# Side-chain swaps in a nanobody designed against UCP020217

The target was UCP020217 from Desulfonema limicola: MYREKKGNILGRHRNLAWKLAEEAAGLLKKLFCAQKVVVFGSLTSETNFTEWSDIDLAAWGLPLCDYYKAVAAVTGLSPDFEINLVVPGMCSESLLKKIMTQGIAI

The starting nanobody, numbered sequentially along its chain, was: EVQLQESGGGLVQAGGSLRLSCAASGSIANVIYNGWYRQAPGKQREVVAVIIDNGSKYYVDSVKGRFTISRDNAKNTVYLQMNSLKPEDTAVYYCNVVTFGGSIKVEWGKGTLVTVSS

The two are predicted to dock like this:
Amino acid sequence: MYREKKGNILGRHRNLAWKLAEEAAGLLKKLFCAQKVVVFGSLTSETNFTEWSDIDLAAWGLPLCDYYKAVAAVTGLSPDFEINLVVPGMCSESLLKKIMTQGIAI
Amino acid sequence: EVQLQESGGGLVQAGGSLRLSCAASGSIANVIYNGWYRQAPGKQREVVAVIIDNGSKYYVDSVKGRFTISRDNAKNTVYLQMNSLKPEDTAVYYCNVVTFGGSIKVEWGKGTLVTVSS
């Protein structure tokens, strides 16, 4: 019972993180010209996302000169979650491959 | 060091209007982002409206057409005009500011209560 209640709390935490990721994607698309946003990392796993996990986003179409402004904007969205934002030009080939094969477009 | 002071909250009947203000005190530079957020009892704080340094604005769908964010740079004050208020808008409203002067810094206000009665 205690483990089931903790699992339900972590499931609700993950659902809140997904809602915030969708809000961040909307903001990036409307304010920063992002054409595609992909969630990757532990949020894409039902079992690996914990209370301490970050929300990992990749954005295409975002001008590099606006990158720090975009990071600032998503950082301001919530005090409860840390959002890490990357753009393809900042990614190693291996990270980009993981994002494109394991990520979820939103 | 920046401190944010919200004002303009209170009790209002459904259909009414309120204007919230968020005034920054102290020296403020390199503002990129101002936001308004709300937290209803038992719920997580959620974004309501955002204005960035080029004047572009973002609103959550539930307030589009009813709420307007604006900024007066001369007064270092951000406003939220709230029209056609609904009981569902009842919450503590918080403002924040995000600056970048070599690192990203976020400052939050203390909140102002808005209660919308039916």

All structures and outcomes described here were predicted by a model, and none was measured in an experiment.

## CDR contacts with the target helices

The first candidate combined Y33L, Y58R and V98D. In the starting design, the initial parent, Y33 in CDR1 rested on target A73 and G76, Y58 in CDR2 on target L27, K30 and L31, and V98 in CDR3 on target A72. The combination was computed to be strongly unfavorable, and no reliable pose emerged. Placing charges against largely nonpolar surfaces may have been costly, but no single swap could be blamed.

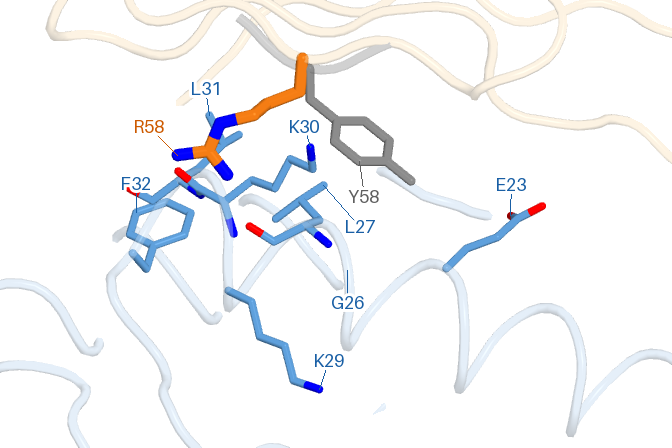
Y58R, laid onto the parent's pose near target L27, K30 and L31, with the old side chain in gray, the new one in orange and target residues in blue. Here and below, any dashes link polar atoms that lie close in one sampled model; some don't hold up in repeat predictions, and the text doesn't count them.

Y58P alone replaced the ring that covered target L27, K30 and L31. This swap was also computed to be highly unfavorable, leaving the binder's placement uncertain. Proline cannot cover the same surface and lacks a backbone NH, so both the packing and the local fold may have suffered.

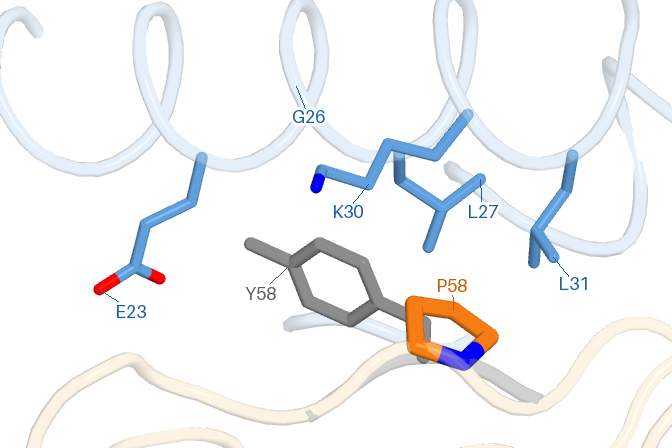
Y58P, laid onto the parent's pose beside target L27, K30 and L31.

The next candidate carried Y33K, N96Y and I104L. Y33 lay against target A73 and G76, while in CDR3 N96 hydrogen-bonded to the backbone of target G76 and I104 met target V71 and A72. The computed effect was unfavorable by a wide margin. With no dependable pose to inspect, loss of the asparagine's hydrogen bond was only one possible cause.

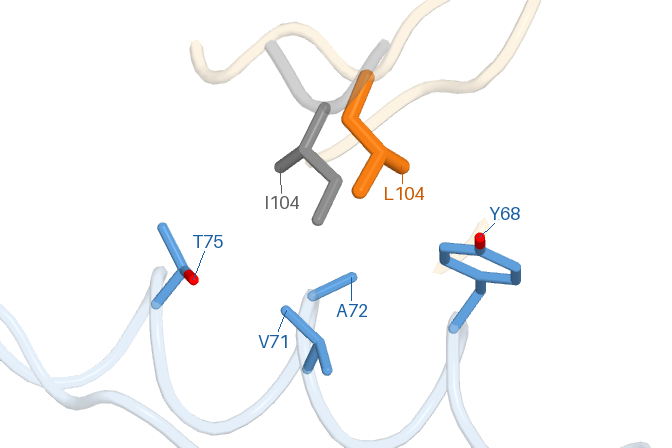
I104L, laid onto the parent's pose near target Y68, V71, A72 and T75.

## The flanks of CDR2 and CDR3

V106I added one carbon to a CDR3 residue that only grazed target T75. It was computed to be unfavorable, and the model could not settle on a pose. The valine's light contact did not explain this sensitivity, although there may have been little room for a larger side chain.

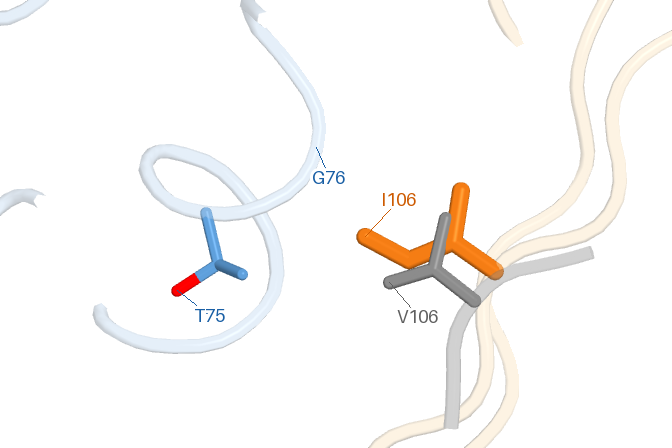
V106I near target T75 and G76.

D53P, S56D and K57Y were made together in CDR2. D53 lay against target K69 and formed a salt bridge with it, whereas S56 and K57 merely brushed target L31. The set was computed to be unfavorable and gave no trustworthy pose. Losing the K69 contact or constraining the loop with proline could have contributed.

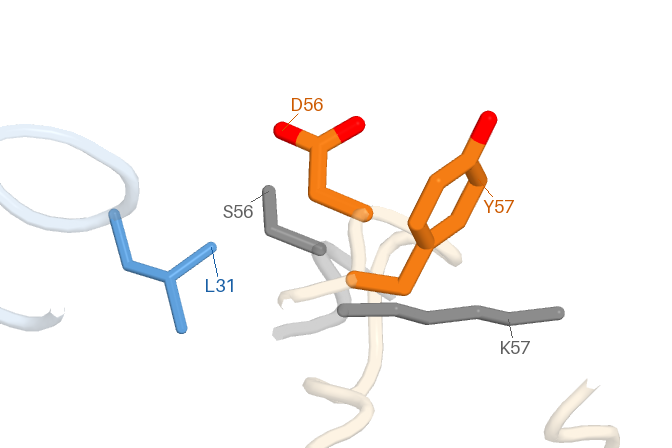
K57Y and S56D beside target L31.

S56G and K57T shortened the same pair of residues at the edge of target L31. This candidate was computed to be favorable and became the parent. G56 and T57 still touched L31 lightly, and T57 also grazed target K30. Such small contact changes explained little. Glycine may have eased the CDR2 turn, or removing the lysine may have reduced repulsion from K30.

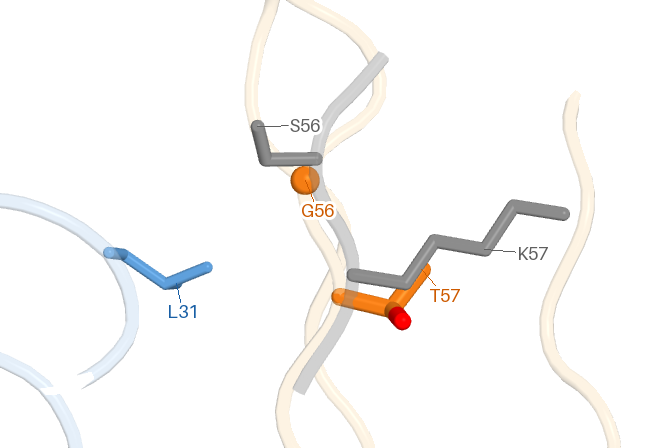
K57T and S56G next to target L31.

I32L, Y58E and V106I were then applied to the new parent. There, I32 in CDR1 rested on target K69 and A72, and V106 skimmed target T75. Y58 covered target G26, L27, K30 and L31 and hydrogen-bonded to target E23. The outcome was computed to be very unfavorable, with no well-defined pose. A glutamate would have offered less nonpolar surface and brought a like charge toward E23, though the candidate also included V106I, which had been unfavorable alone.

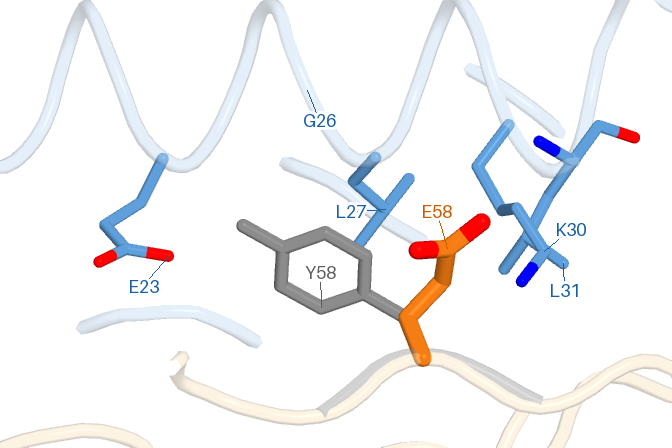
Y58E, laid onto the parent's pose near target E23, L27, K30 and L31.

Another candidate joined Y33N, V98G and I104R. Y33 contacted target A73 and G76, V98 contacted target A72, and I104 spanned target V71, A72 and T75. Together the swaps were computed to be strongly unfavorable, and the pose was unresolved. Removing both aliphatic side chains from around A72 plausibly disrupted a hydrophobic cluster.

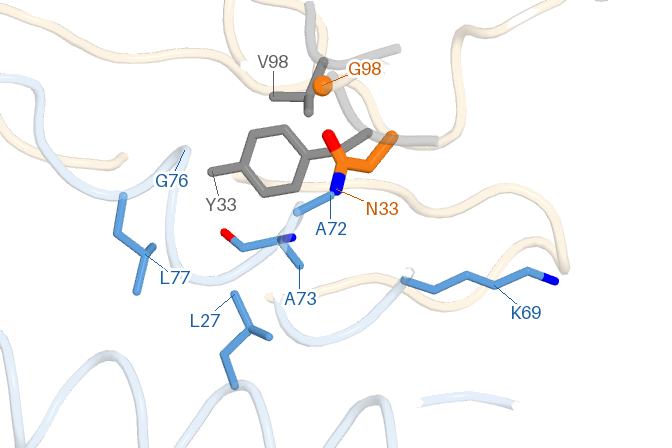
Y33N and V98G near target A72, A73, G76 and L77.

D53Y and V106Y put tyrosines in place of the salt-bridge partner of target K69 and the valine bordering target T75. The pair was computed to be markedly unfavorable and yielded no reliable pose. Since even isoleucine had been poorly tolerated at binder position 106, a ring there was a reasonable suspect. The effect of D53Y could not be separated.

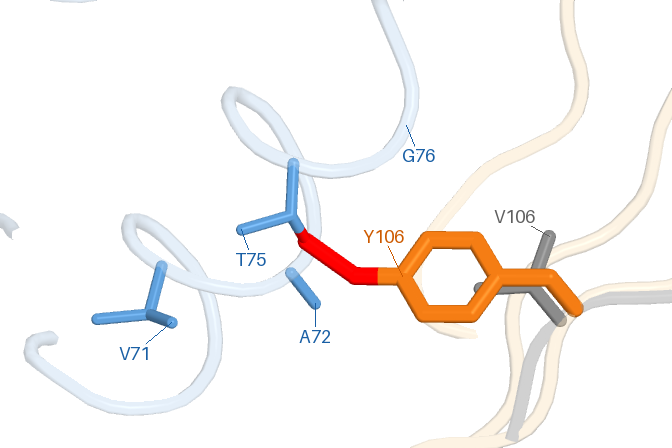
V106Y beside target V71, A72, T75 and G76.

## The helix face from target Y68 to G76

F100V removed a CDR3 ring that lay on target Y68. The swap was computed to be favorable and was carried forward. V100 made only a glancing contact with target A72, so added packing did not account for the gain. The smaller residue may have let the loop sit more easily against the helix.

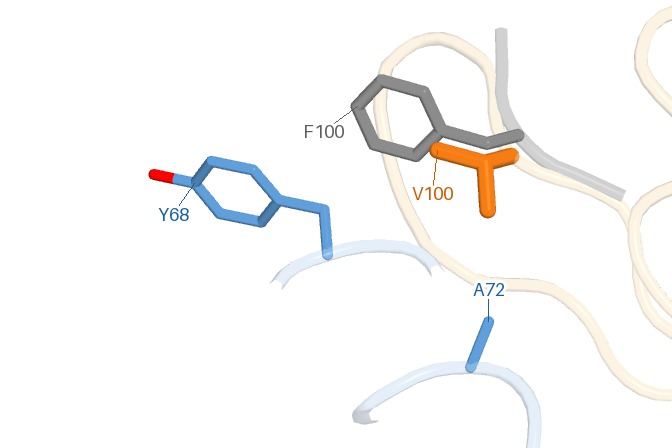
F100V near target Y68 and A72.

Y33S replaced the tyrosine resting on target A73 and G76 with a small polar residue. It was computed to be strongly favorable, and this candidate became the parent. S33 only grazed A73, but binder V106 now packed against G76. Alanine and glycine make a flat patch on a helix, and the tyrosine may have held the rest of the binder away from it. Earlier swaps at position 33 had all used side chains larger than serine and had come with other changes, so they did not test this idea cleanly.

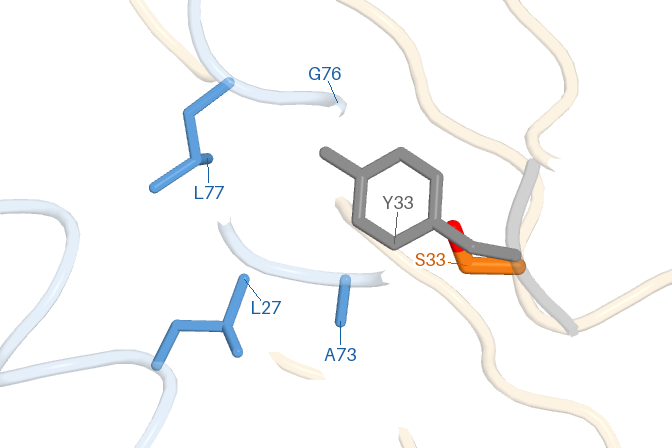
Y33S near target A73, G76 and L77.

G56A and V106W enlarged the glycine at the margin of target L31 and the valine now seated on target T75 and G76. The computed result was heavily unfavorable, and the binder could not be placed with any certainty. Tryptophan probably exceeded the space at position 106, consistent with the other enlargements there, although alanine may also have strained the CDR2 turn.

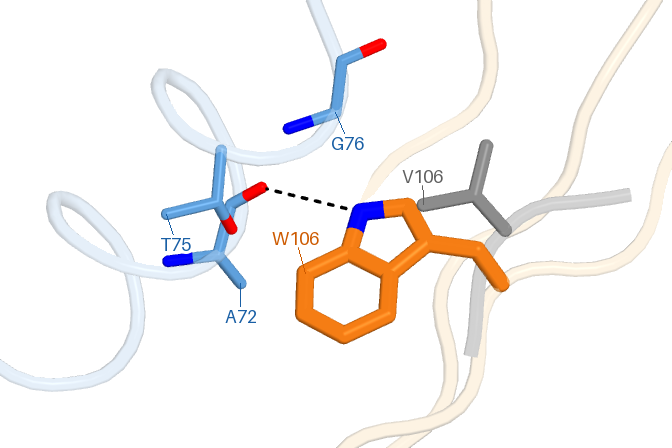
V106W beside target A72, T75 and G76.

The following candidate comprised D53G, V98I and S103T. D53 paired with target K69, V98 sat on target A72, and S103 in CDR3 lightly touched target Y68. It too was computed to be very unfavorable, without a dependable pose. Crowding at A72 and loss of the K69 contact were both possible explanations.

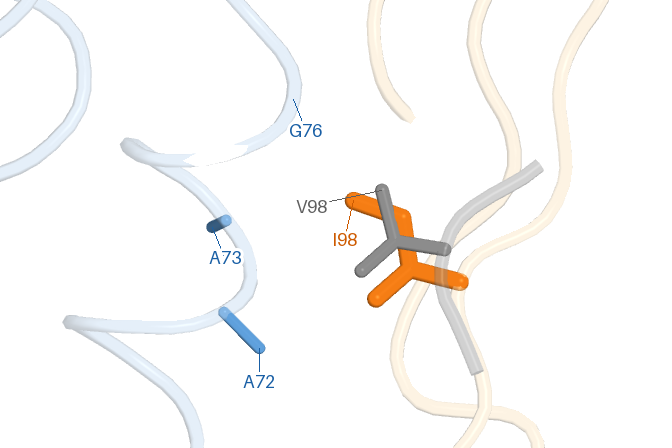
V98I near target A72, A73 and G76.

## CDR1 and CDR2 around target L31 and K69

S33A and Y58I altered the serine skimming target A73 and the tyrosine covering target G26, L27, K30 and L31. The pair was computed to be unfavorable. A33 had no persistent target contact, and I58 retained G26, L27 and L31 but no longer reached K30. The like charges of binder E46 and target E23 also ceased to be close, which did not rescue the candidate. Reduced coverage at position 58 was a plausible cause, though losing the serine hydroxyl could also have mattered.

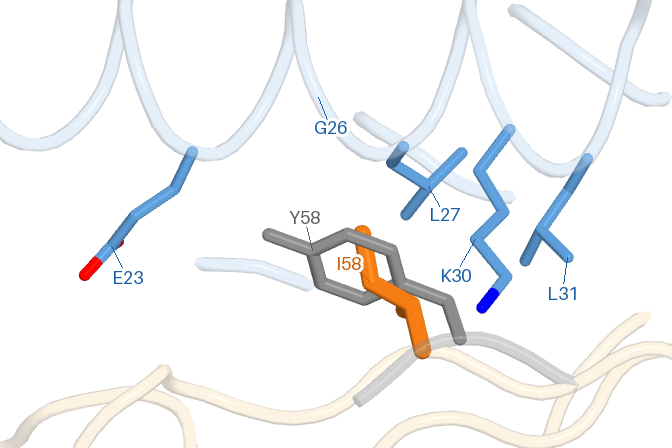
Y58I near target G26, L27, K30 and L31.

D53G was next tested alone, removing the side chain that packed against target K69 and formed the salt bridge. This was computed to be unfavorable. G53 kept no lasting contact with the target, suggesting that a side chain reaching K69 was useful. The swap did not distinguish the value of the charge from that of the packing.

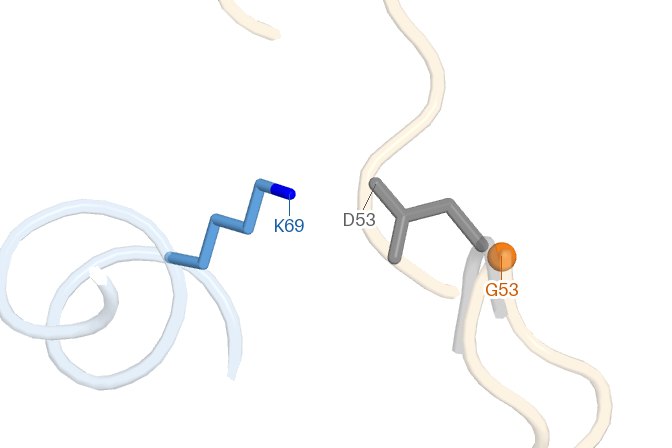
D53G beside target K69.

I32P changed the CDR1 residue lying across target K69 and A72. The swap was computed to be unfavorable. P32 kept A72 but lost K69. Elsewhere, binder Y37 gained packing on target G76, binder Y58 gained a hydrogen bond to target E23, and binder E46 was no longer near E23. Those changes apparently did not offset the lost K69 contact or the restriction that proline places on a loop.

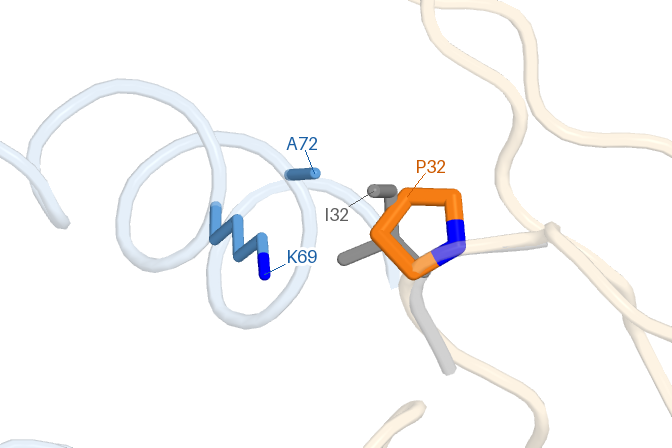
I32P near target K69 and A72.

V50I and Y58W enlarged two CDR2 residues, V50 on target L27 and Y58 on target G26, L27, K30 and L31. The candidate was computed to be unfavorable. I50 added a contact with target L77, and W58 extended to target E23 while keeping the tyrosine's packing partners. The broader contacts did not explain the outcome, although two larger side chains might have competed for room around L27.

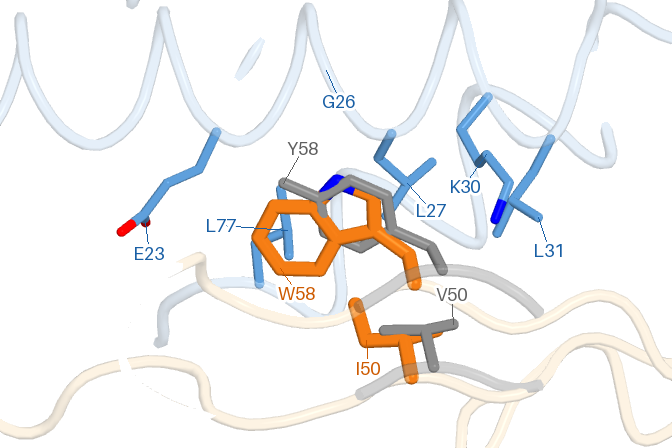
Y58W and V50I near target E23, L27, K30, L31 and L77.

D53Y, Y58W and K105V were also combined. D53 paired with target K69, Y58 covered target G26, L27, K30 and L31, and K105 in CDR3 had no consistent target contact. This set was computed to be favorable and replaced the parent. Y53 exchanged the salt bridge for packing against target F32 and K69, W58 again reached target E23, and V105 made no regular contact. The proximity of binder E46 to E23 disappeared, as it had in some unfavorable candidates.

The larger aromatic surface may have suited F32 and the aliphatic stems of the target's charged side chains, but no swap was isolated. D53Y and Y58W had each appeared in an unfavorable candidate, so their effects probably depended on the accompanying swaps or the parent.

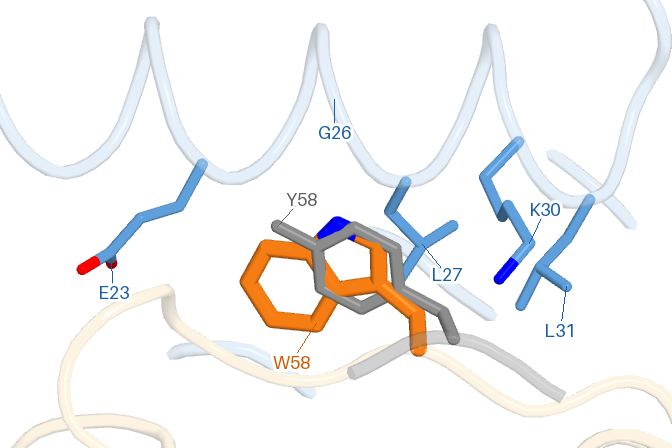
Y58W beside target E23, G26, L27, K30 and L31.

## The resulting complex

The last candidate was the best overall, carrying Y33S, D53Y, S56G, K57T, Y58W, F100V and K105V. Relative to the starting design it was computed to be strongly favorable, and its interface was predicted with confidence.

Its sequence was: EVQLQESGGGLVQAGGSLRLSCAASGSIANVISNGWYRQAPGKQREVVAVIIYNGGTWYVDSVKGRFTISRDNAKNTVYLQMNSLKPEDTAVYYCNVVTVGGSIVVEWGKGTLVTVSS

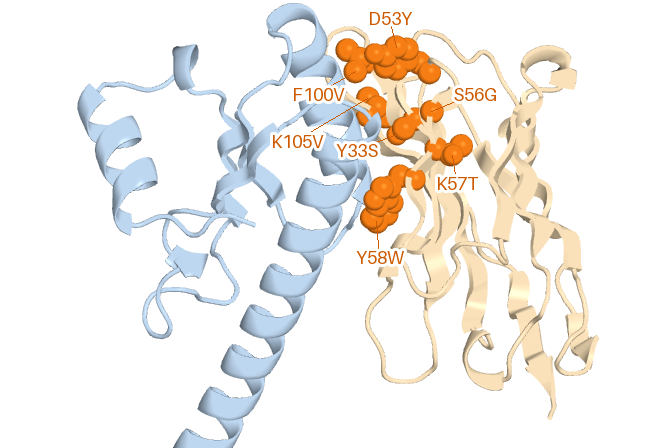
The whole final complex, with the target in pale blue, the binder in pale orange and the side chains that differ from the start as orange spheres.

## What the predictions favored on this target

On the helix face from target Y68 to G76, the predictions favored compact, mostly aliphatic side chains. Binder I32 covered K69 and A72, V98 sat on A72, V100 met Y68, I104 spanned Y68, V71, A72 and T75, and V106 lay on T75 and G76. The clearest single-swap gains came from shrinking aromatic residues here, to serine at position 33 and valine at position 100. Binder Y37 and N96 supplied hydrogen bonds to the exposed backbone of G76.

The patch from target E23 to F32 accommodated larger groups. The predictions favored an aromatic ring at binder position 58, with V50 on L27, I52 on L31 and F32, and a backbone hydrogen bond from T57 to K30. Position 53 appeared to need a side chain that reached target K69, either aspartate or, in the final combination, tyrosine.

Framework residues completed the modelled interface, although no swap tested them. Binder Y37 and V47 contacted target L77, W108 rested on P79, Q44 packed on L16 and hydrogen-bonded to D80, and E46 formed a salt bridge with K19.

The predictions argued against enlarging binder V106, placing proline at positions 32 or 58, and reducing position 53 to glycine. Less directly, because those swaps came in groups, they also disfavored charged residues at positions 58, 98 and 104, where the binder met largely nonpolar target surface.